# Fitting a minibinder to a VapC toxin

How does a small helical protein grip a surface that is part oily and part charged? On this type II toxin-antitoxin system VapC family toxin from a Saprospiraceae bacterium, the site mixes hydrophobic side chains with acids, bases and exposed backbone. A binder has to cover the oily parts while compensating polar groups for the water they lose.

Target sequence: MNRFLLDTNIVLAYLRGHALYQQIENDHQLFDPGAAILVSVATKAELLSLGIQNNWSKQKLGKLAALLQRLFVMDINEADHSLMEAYAQIDAFSQGKLPGKALGTSARNMGKNDLWIAATAHVSNSTLITTDGDFDHLQGNFISLVKYAVP

Starting binder, 78 residues: NPVDGIRDDLRAYIADIIKLMGIDQRDPRDPAHREDLVGHGRIWVSIQLGLDAYAALSQGEKNQVRRTIEQIIDALLQ

Structure prediction before any mutation:
Amino acid sequence: MNRFLLDTNIVLAYLRGHALYQQIENDHQLFDPGAAILVSVATKAELLSLGIQNNWSKQKLGKLAALLQRLFVMDINEADHSLMEAYAQIDAFSQGKLPGKALGTSARNMGKNDLWIAATAHVSNSTLITTDGDFDHLQGNFISLVKYAVP
Amino acid sequence: NPVDGIRDDLRAYIADIIKLMGIDQRDPRDPAHREDLVGHGRIWVSIQLGLDAYAALSQGEKNQVRRTIEQIIDALLQ
């Protein structure tokens, strides 16, 4: 079973029916029978925050809720030692401070939600779909990445 | 039965959701998590059949879809 994890901008593209959504569906057919579609609970929280900040209508909030029901929302649980370890290793690696695994370039200070998203993709063995260049150093080191240009 | 042509794919999908629940430390035998799992199966079926075709199903046919999902879950959890 193929697994795909969507970052926040990809979920927004699906919510809006943006041209990016059509491109992703043409390339990967994420809702094909062979795929499971995930988001981190951190992405759910970000989308709820955006809804408040932008005064989204009840109709748009209802569309968000319906979309999230089609996705598997991965929790962040203190007892999930694999998730906590993945977060810690990805952050240390990104800062150039993981013993035995050289970053090769200048340190990156990843956003905290991006760290949870990357850690979730790692522990669930999911391909991360994103528009964000902030994950580029993780390709082949912790995650599999598919990156789309922002339209 | 509306899902006869997609039953193997439906079973494979439900099996992977159960594995994801395990990774996320959710017990699929817990009644709330089992209901979520049924919901994932129903939404998957609606997409595979097409939303217009699913909406045109009778209530009896929708009940048959739900029963098939539950049978698959029970078989996978044995």

All structures here are predicted, and every verdict on binding is computed from them rather than measured. Each variant mutates the binder and is compared with the reference, the best design up to that point.

## 1. D24E/I47S

Asp24, in the binder's first helix, lies against target Phe72, Met74 and Asp75, hydrogen-bonds to the Asp75 backbone and sits near the like-charged Asp80. Ile47, in its second helix, touches target Phe31. Would D24E/I47S make the binder better?

Result: Probably not; it looks worse. No reliable bound structure emerges, and either mutation could be responsible.

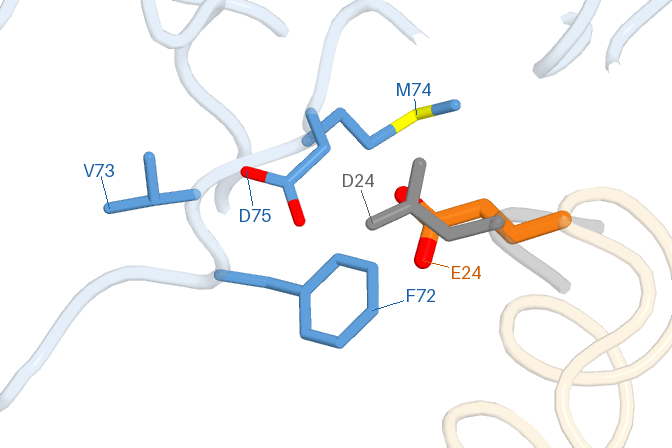
D24E beside target Phe72, Met74 and Asp75, with the old side chain gray, the new one orange and target residues blue. In every panel, a dashed line is a polar contact in that particular model; only those that persist from model to model count as bonds in the text.

## 2. I43A/N63D

Ile43, in the second helix, rests on target Gln69 and Arg70. Asn63, in the fourth, has no lasting target contact. Does I43A/N63D weaken binding?

Result: No, it is predicted to strengthen it, and this variant becomes the reference. Ala43 touches only Arg70, and Asp63 stays off the interface. A smaller side chain may fit more easily against the target helix, but neither mutation is tested alone.

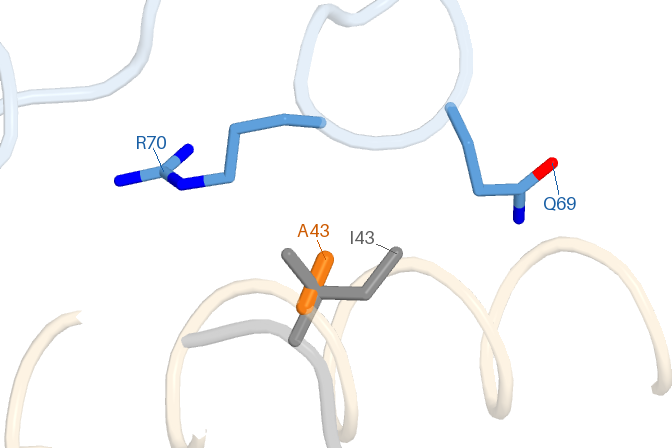
I43A beside target Gln69 and Arg70.

## 3. D16L/D24E

Asp16, in the first helix, touches target Met1 and forms a salt bridge with Arg3. Asp24 bonds to the target's Asp75 backbone. Is it correct to say that D16L/D24E outperforms the reference?

Result: Incorrect; it is predicted to underperform badly. Its placement on the target is uncertain. Leucine cannot form the salt bridge, a plausible cost, though D24E may contribute too.

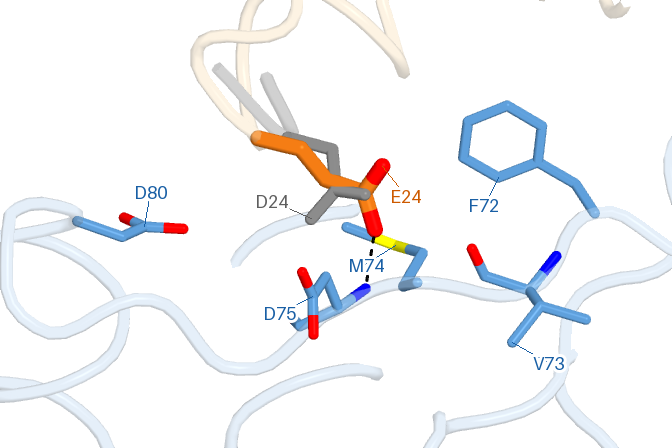
D24E near target Phe72, Met74, Asp75 and Asp80.

## 4. D16L/R26E

Asp16 pairs with target Arg3. Arg26, in the loop after the first helix, leans on target Phe72 and hydrogen-bonds to the Val73 backbone. Does D16L/R26E weaken the interaction?

Result: Yes, the modelled interaction weakens, with no dependable binding position. One mutation removes a charge and the other reverses one, and their effects cannot be separated.

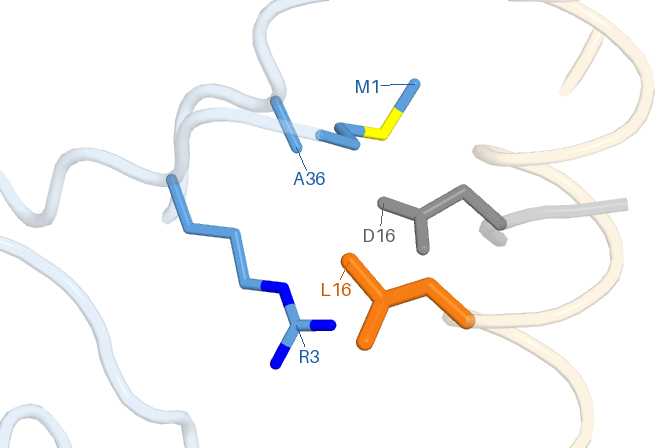
D16L near target Met1, Arg3 and Ala36.

## 5. A12N/D24E

Ala12, in the first helix, only grazes target Met1, while Asp24 sits against target Phe72, Met74 and Asp75. Would A12N/D24E improve the binder?

Result: Probably not; it looks worse. The complex is too uncertain to interpret, though D24E has now appeared in three losing pairs.

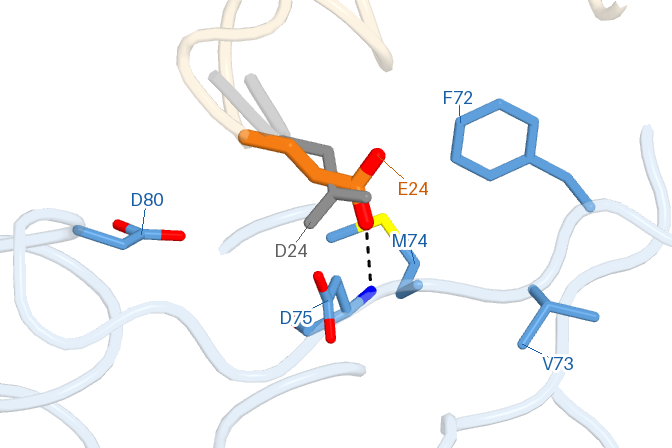
D24E alongside target Phe72, Met74, Asp75 and Asp80.

## 6. R26Y/Q48R

Arg26 contacts target Phe72 and Val73. Gln48, in the second helix, hydrogen-bonds to the target's Phe31 backbone and touches Pro33. Does R26Y/Q48R weaken binding?

Result: Yes, predicted binding falls sharply. No convincing complex forms. Both original residues bond to target backbone, and their replacements may not match that geometry.

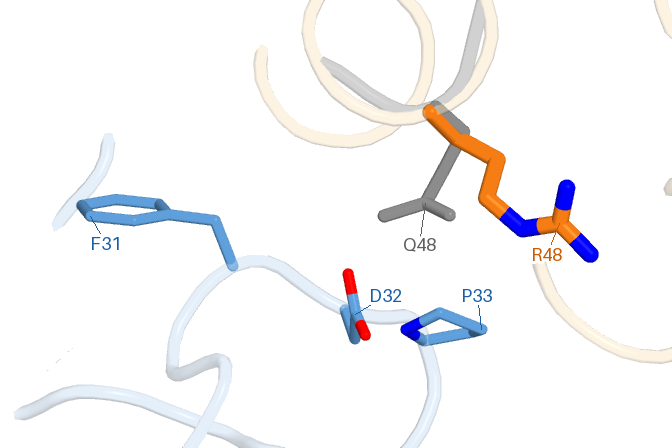
Q48R, laid onto the earlier design's pose, near target Phe31, Asp32 and Pro33.

## 7. D16E

Asp16 touches target Met1 and pairs with Arg3. Glutamate keeps the charge and adds one carbon. Is it correct to say that D16E outperforms the reference?

Result: Correct; it is predicted to do better and becomes the reference. Glu16 keeps both contacts. Its longer reach may ease the salt bridge, and glutamate generally suits a helix better than aspartate.

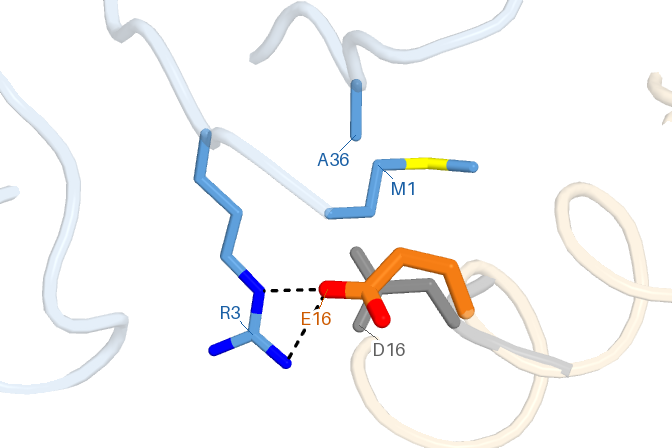
D16E beside target Met1, Arg3 and Ala36.

## 8. E16R/I47E

Glu16 pairs with target Arg3, and Ile47 now touches both Phe31 and Arg70 of the target. Does E16R/I47E weaken the interaction?

Result: Yes, the predicted loss is large, and the binder has no trustworthy placement. Arg16 would face another positive charge in target Arg3, although I47E may share the blame.

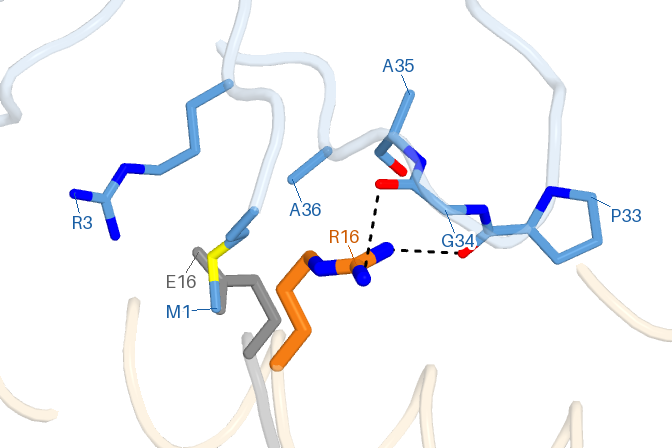
E16R near target Met1, Arg3, Pro33 and Ala36.

## 9. E16Q

Glu16 contacts target Met1 and Arg3. Glutamine has nearly the same shape without the charge. Would E16Q make the binder better?

Result: Probably not; it looks worse. Gln16 touches target Met1 and Ala36, but the salt bridge is gone, and binder His40 loses contact with target Phe72. This single mutation suggests that the negative charge itself matters.

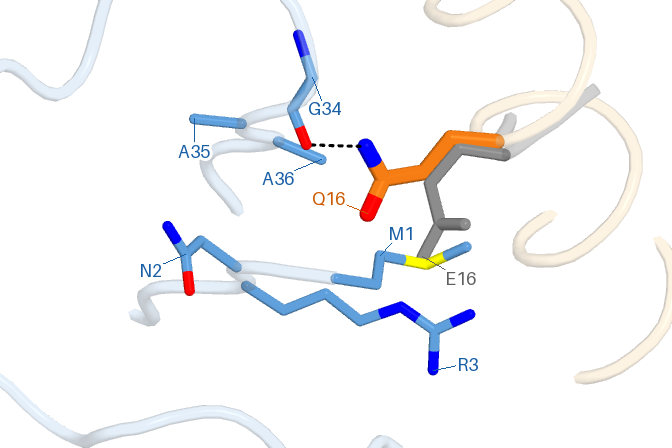
E16Q near target Met1, Arg3 and Ala36.

## 10. I17V/D24E

Ile17, in the first helix, rests on target Phe72. Asp24 also touches Phe72, along with Met74 and Asp75. Does I17V/D24E weaken binding?

Result: Yes, the model shows a steep drop. Val17 still reaches Phe72, and Glu24 keeps the hydrogen bond to Asp75. However, binder Gln25 loses target Asp80, and Arg26 loses Phe72 and Val73. The longer side chain at 24 may displace this loop, while valine offers less hydrophobic surface.

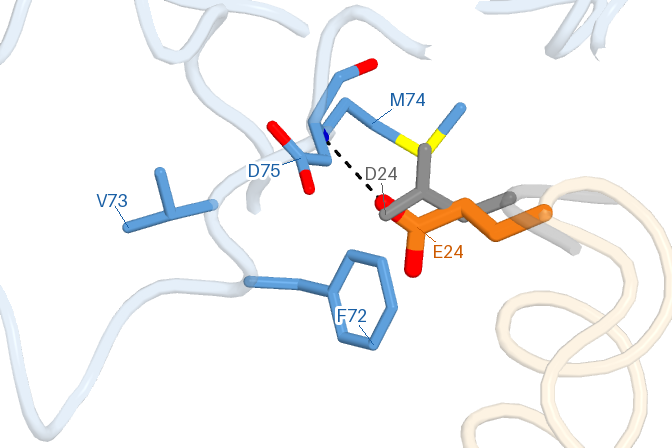
D24E beside target Phe72, Val73, Met74 and Asp75.

## 11. R26D

Arg26 lies on target Phe72 and bonds to the Val73 backbone. Is it correct to say that R26D outperforms the reference?

Result: Incorrect; it is predicted to fall far short, with no reliable bound structure. Aspartate is shorter, cannot donate arginine's side-chain hydrogen bonds, and would bring negative charge toward target Asp75. Any of these could explain the loss.

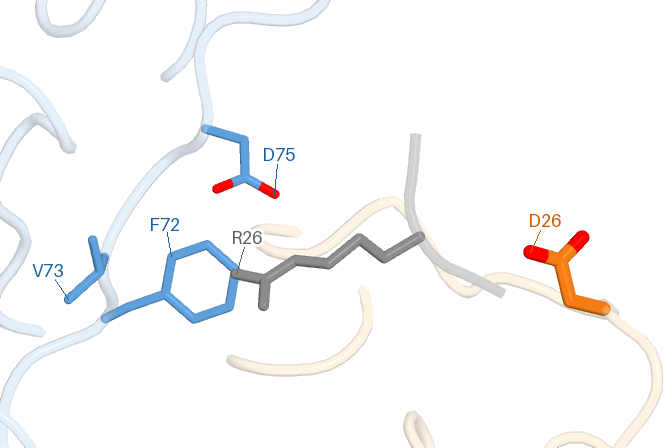
R26D, laid onto the earlier design's pose, near target Phe72, Val73 and Asp75.

## 12. D24L

Asp24 bonds to the target's Asp75 backbone but lies close to the negative charges of Asp75 and Asp80. Does D24L weaken the interaction?

Result: Yes, it is predicted to. Leu24 still touches target Phe72, Met74 and Asp75, but the hydrogen bond disappears, as do the contacts of binder Gln25 and Arg26. Glu16 packs more closely against target Arg3. Removing the repulsion apparently does not repay what is lost.

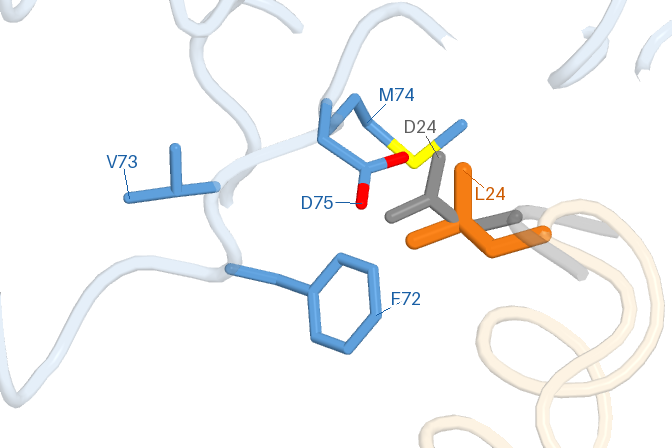
D24L beside target Phe72, Met74 and Asp75.

## 13. E16K/Q48N

Glu16 pairs with target Arg3, and Gln48 bonds to the target's Phe31 backbone. Would E16K/Q48N improve the binder?

Result: Probably not; it looks much worse. The prediction settles on no clear complex. Lysine may repel Arg3, and the shorter asparagine may not reach the backbone.

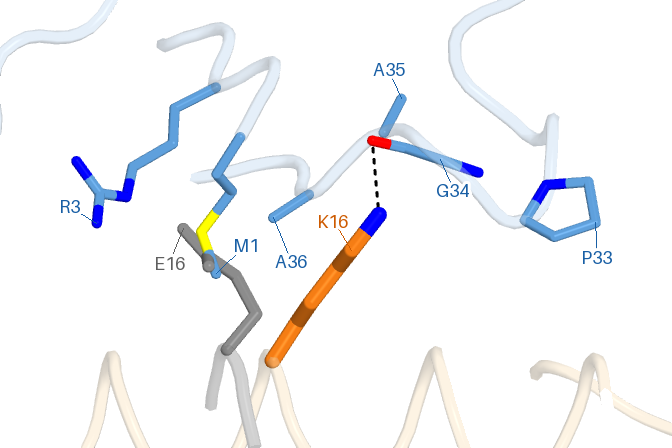
E16K near target Met1, Arg3, Pro33 and Ala36.

## 14. I17M/Q25K

Ile17 touches target Phe72, and Gln25, in the binder's loop, touches target Asp80. Does I17M/Q25K weaken binding?

Result: No, computed binding strengthens, making this the reference. Met17 stays on Phe72, Lys25 forms a salt bridge with Asp80, and binder Asp24 no longer sits close to the charge of Asp75. The new charge pair is an appealing explanation, but flexible methionine may also help.

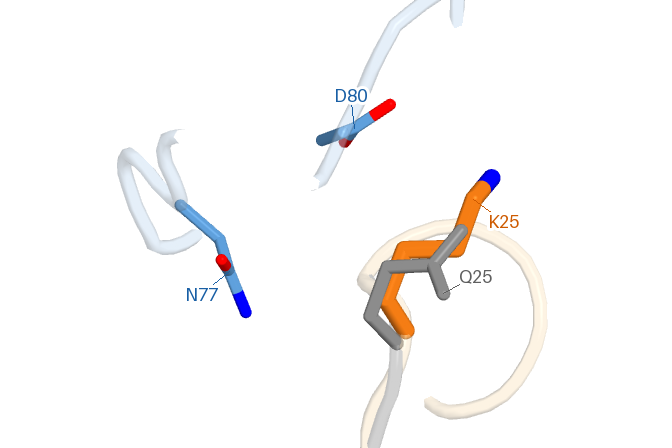
Q25K near target Asn77 and Asp80.

## 15. D24E

Asp24 still contacts target Phe72, Met74 and Asp75, with Asp80 nearby. Is it correct to say that D24E alone outperforms the reference?

Result: Incorrect; it is predicted to underperform. Glu24 keeps the hydrogen bond to Asp75 but no longer packs against it, and its own backbone bonds to target Asn77. Since both glutamate and leucine lose, this position seems to need a side chain that is short as well as polar.

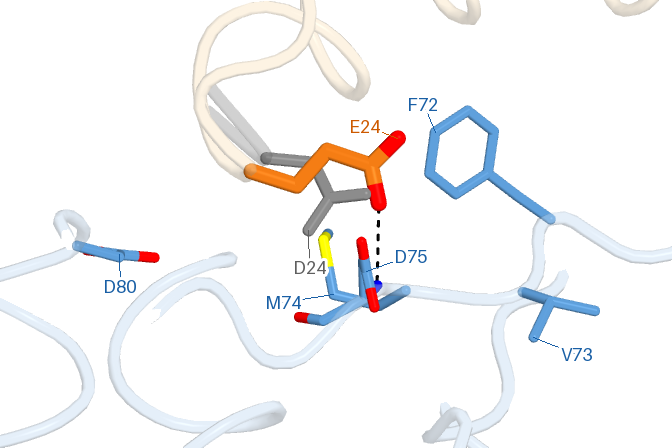
D24E near target Phe72, Met74, Asp75 and Asp80.

## 16. I47S

Ile47 lies against target Phe31 and Arg70. Does I47S weaken the interaction?

Result: No, the modelled interaction tightens, and this variant becomes the reference. Ser47 gives up the hydrophobic contacts and hydrogen-bonds to Arg70, which may prefer a small polar neighbor. This points to D24E as the liability in variant 1, although the background differs.

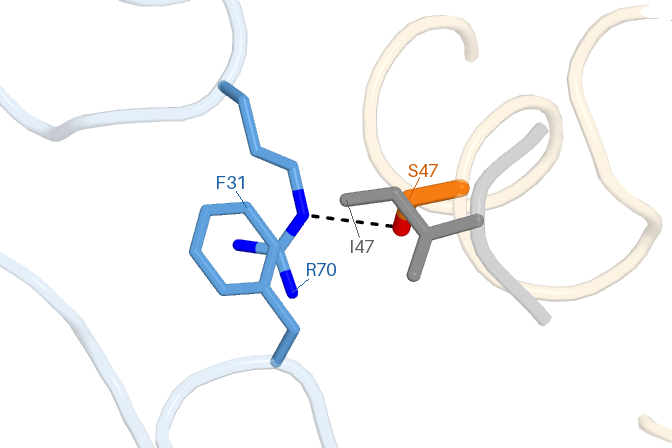
I47S beside target Phe31 and Arg70.

## 17. L20V/K25R

Leu20, in the first helix, spans target Arg3, Leu38 and Phe72. Lys25 pairs with target Asp80. Would L20V/K25R make the binder better?

Result: Probably not; it looks far worse. Arg25 keeps the salt bridge, but Val20 no longer reaches Arg3. New contacts from binder Met17, Ile23 and Arg26 to target Ala36, Ser124 and Phe72, respectively, do not compensate. Poorer filling by valine is the likelier cause, though it is not isolated.

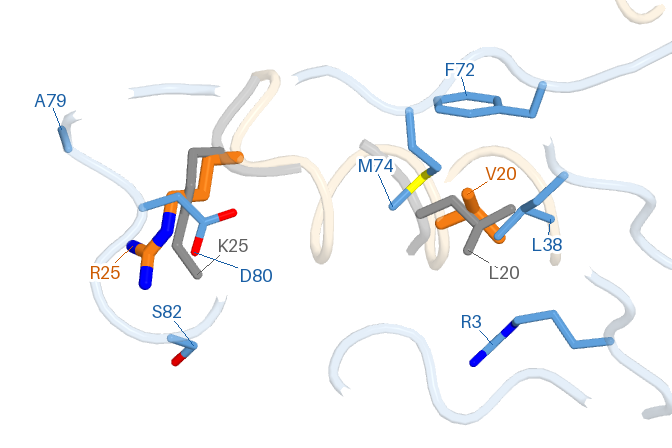
L20V/K25R near target Arg3, Leu38, Phe72 and Asp80.

## 18. L20D/Q48Y

Leu20 covers target Arg3, Leu38 and Phe72, while Gln48 contacts target Phe31 and Pro33. Does L20D/Q48Y weaken binding?

Result: Yes, heavily in the prediction, which yields no credible placement. Aspartate would put a charge against hydrophobic side chains, and bulky tyrosine may disrupt the backbone hydrogen bond at Phe31.

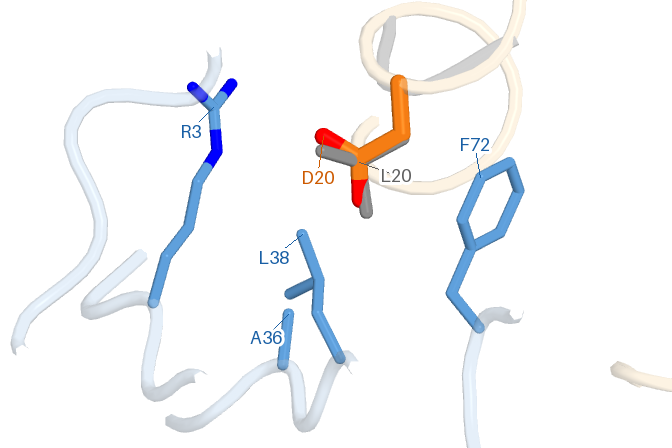
L20D, laid onto the earlier design's pose, near target Arg3, Leu38 and Phe72.

## 19. D9L/K19E

In the first helix, Asp9 touches target Pro33 and Lys19 only brushes target Arg3. Is it correct to say that D9L/K19E outperforms the reference?

Result: Incorrect; predicted performance is on par, so the reference stays. Leu9 keeps the Pro33 contact, and Glu19 adds a salt bridge with Arg3. The contacts do not explain why this brings no gain.

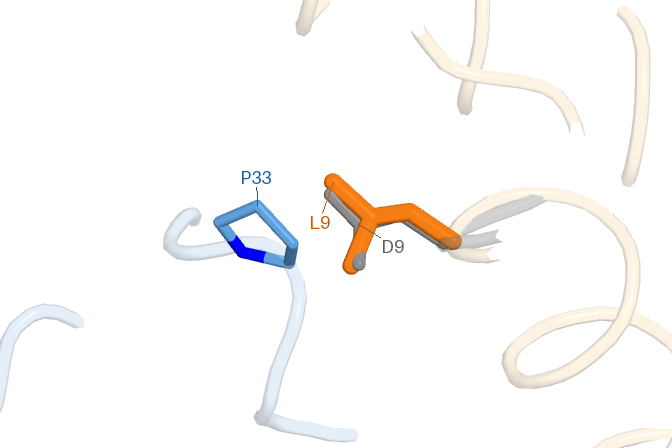
D9L beside target Pro33.

## The final design

Variant 16 is the best overall, carrying D16E/I17M/Q25K/I43A/I47S/N63D. It is predicted to bind far better than the starting design, with a confidently modelled interface.

Final sequence: NPVDGIRDDLRAYIAEMIKLMGIDKRDPRDPAHREDLVGHGRAWVSSQLGLDAYAALSQGEKDQVRRTIEQIIDALLQ

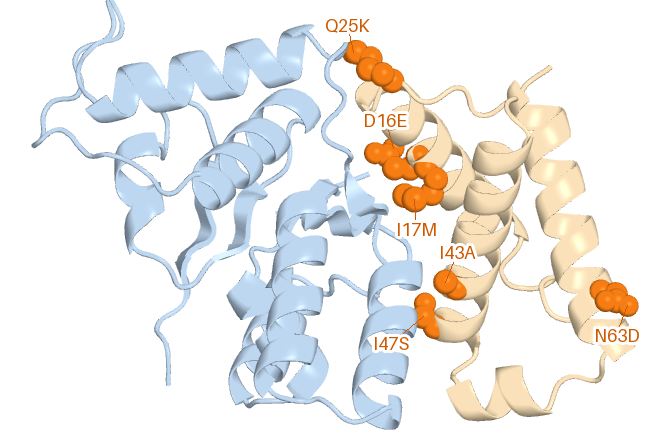
The final complex, with the target pale blue, the binder pale orange and side chains that differ from the start as orange spheres.

## What this target wants

The predictions favor hydrophobic cover for target Phe72, supplied by binder Met17, Leu20 and Met21 with help from His40. Around it, they favor matched charges: glutamate at 16 for target Arg3 and, less certainly, lysine at 25 for target Asp80. Position 24 does best as aspartate, bonded to the target's Asp75 backbone.

Near target Arg70, they favor small side chains: serine at 47 and possibly alanine at 43. The unchanged binder Tyr13 also hydrogen-bonds to Arg70 in the final model. Binder Asp9, Trp44 and Gln48 rest on target Pro33, with Gln48 bonding to the Phe31 backbone. Arg26 is worth keeping, since every variant replacing it loses, although it has no steady contact in the final model.

The predictions disfavor removing the charge at 16, glutamate or leucine at 24, and aspartate at 26. On weaker evidence from paired mutations, they also disfavor a positive charge at 16, a smaller or charged residue at 20, and replacing Gln48.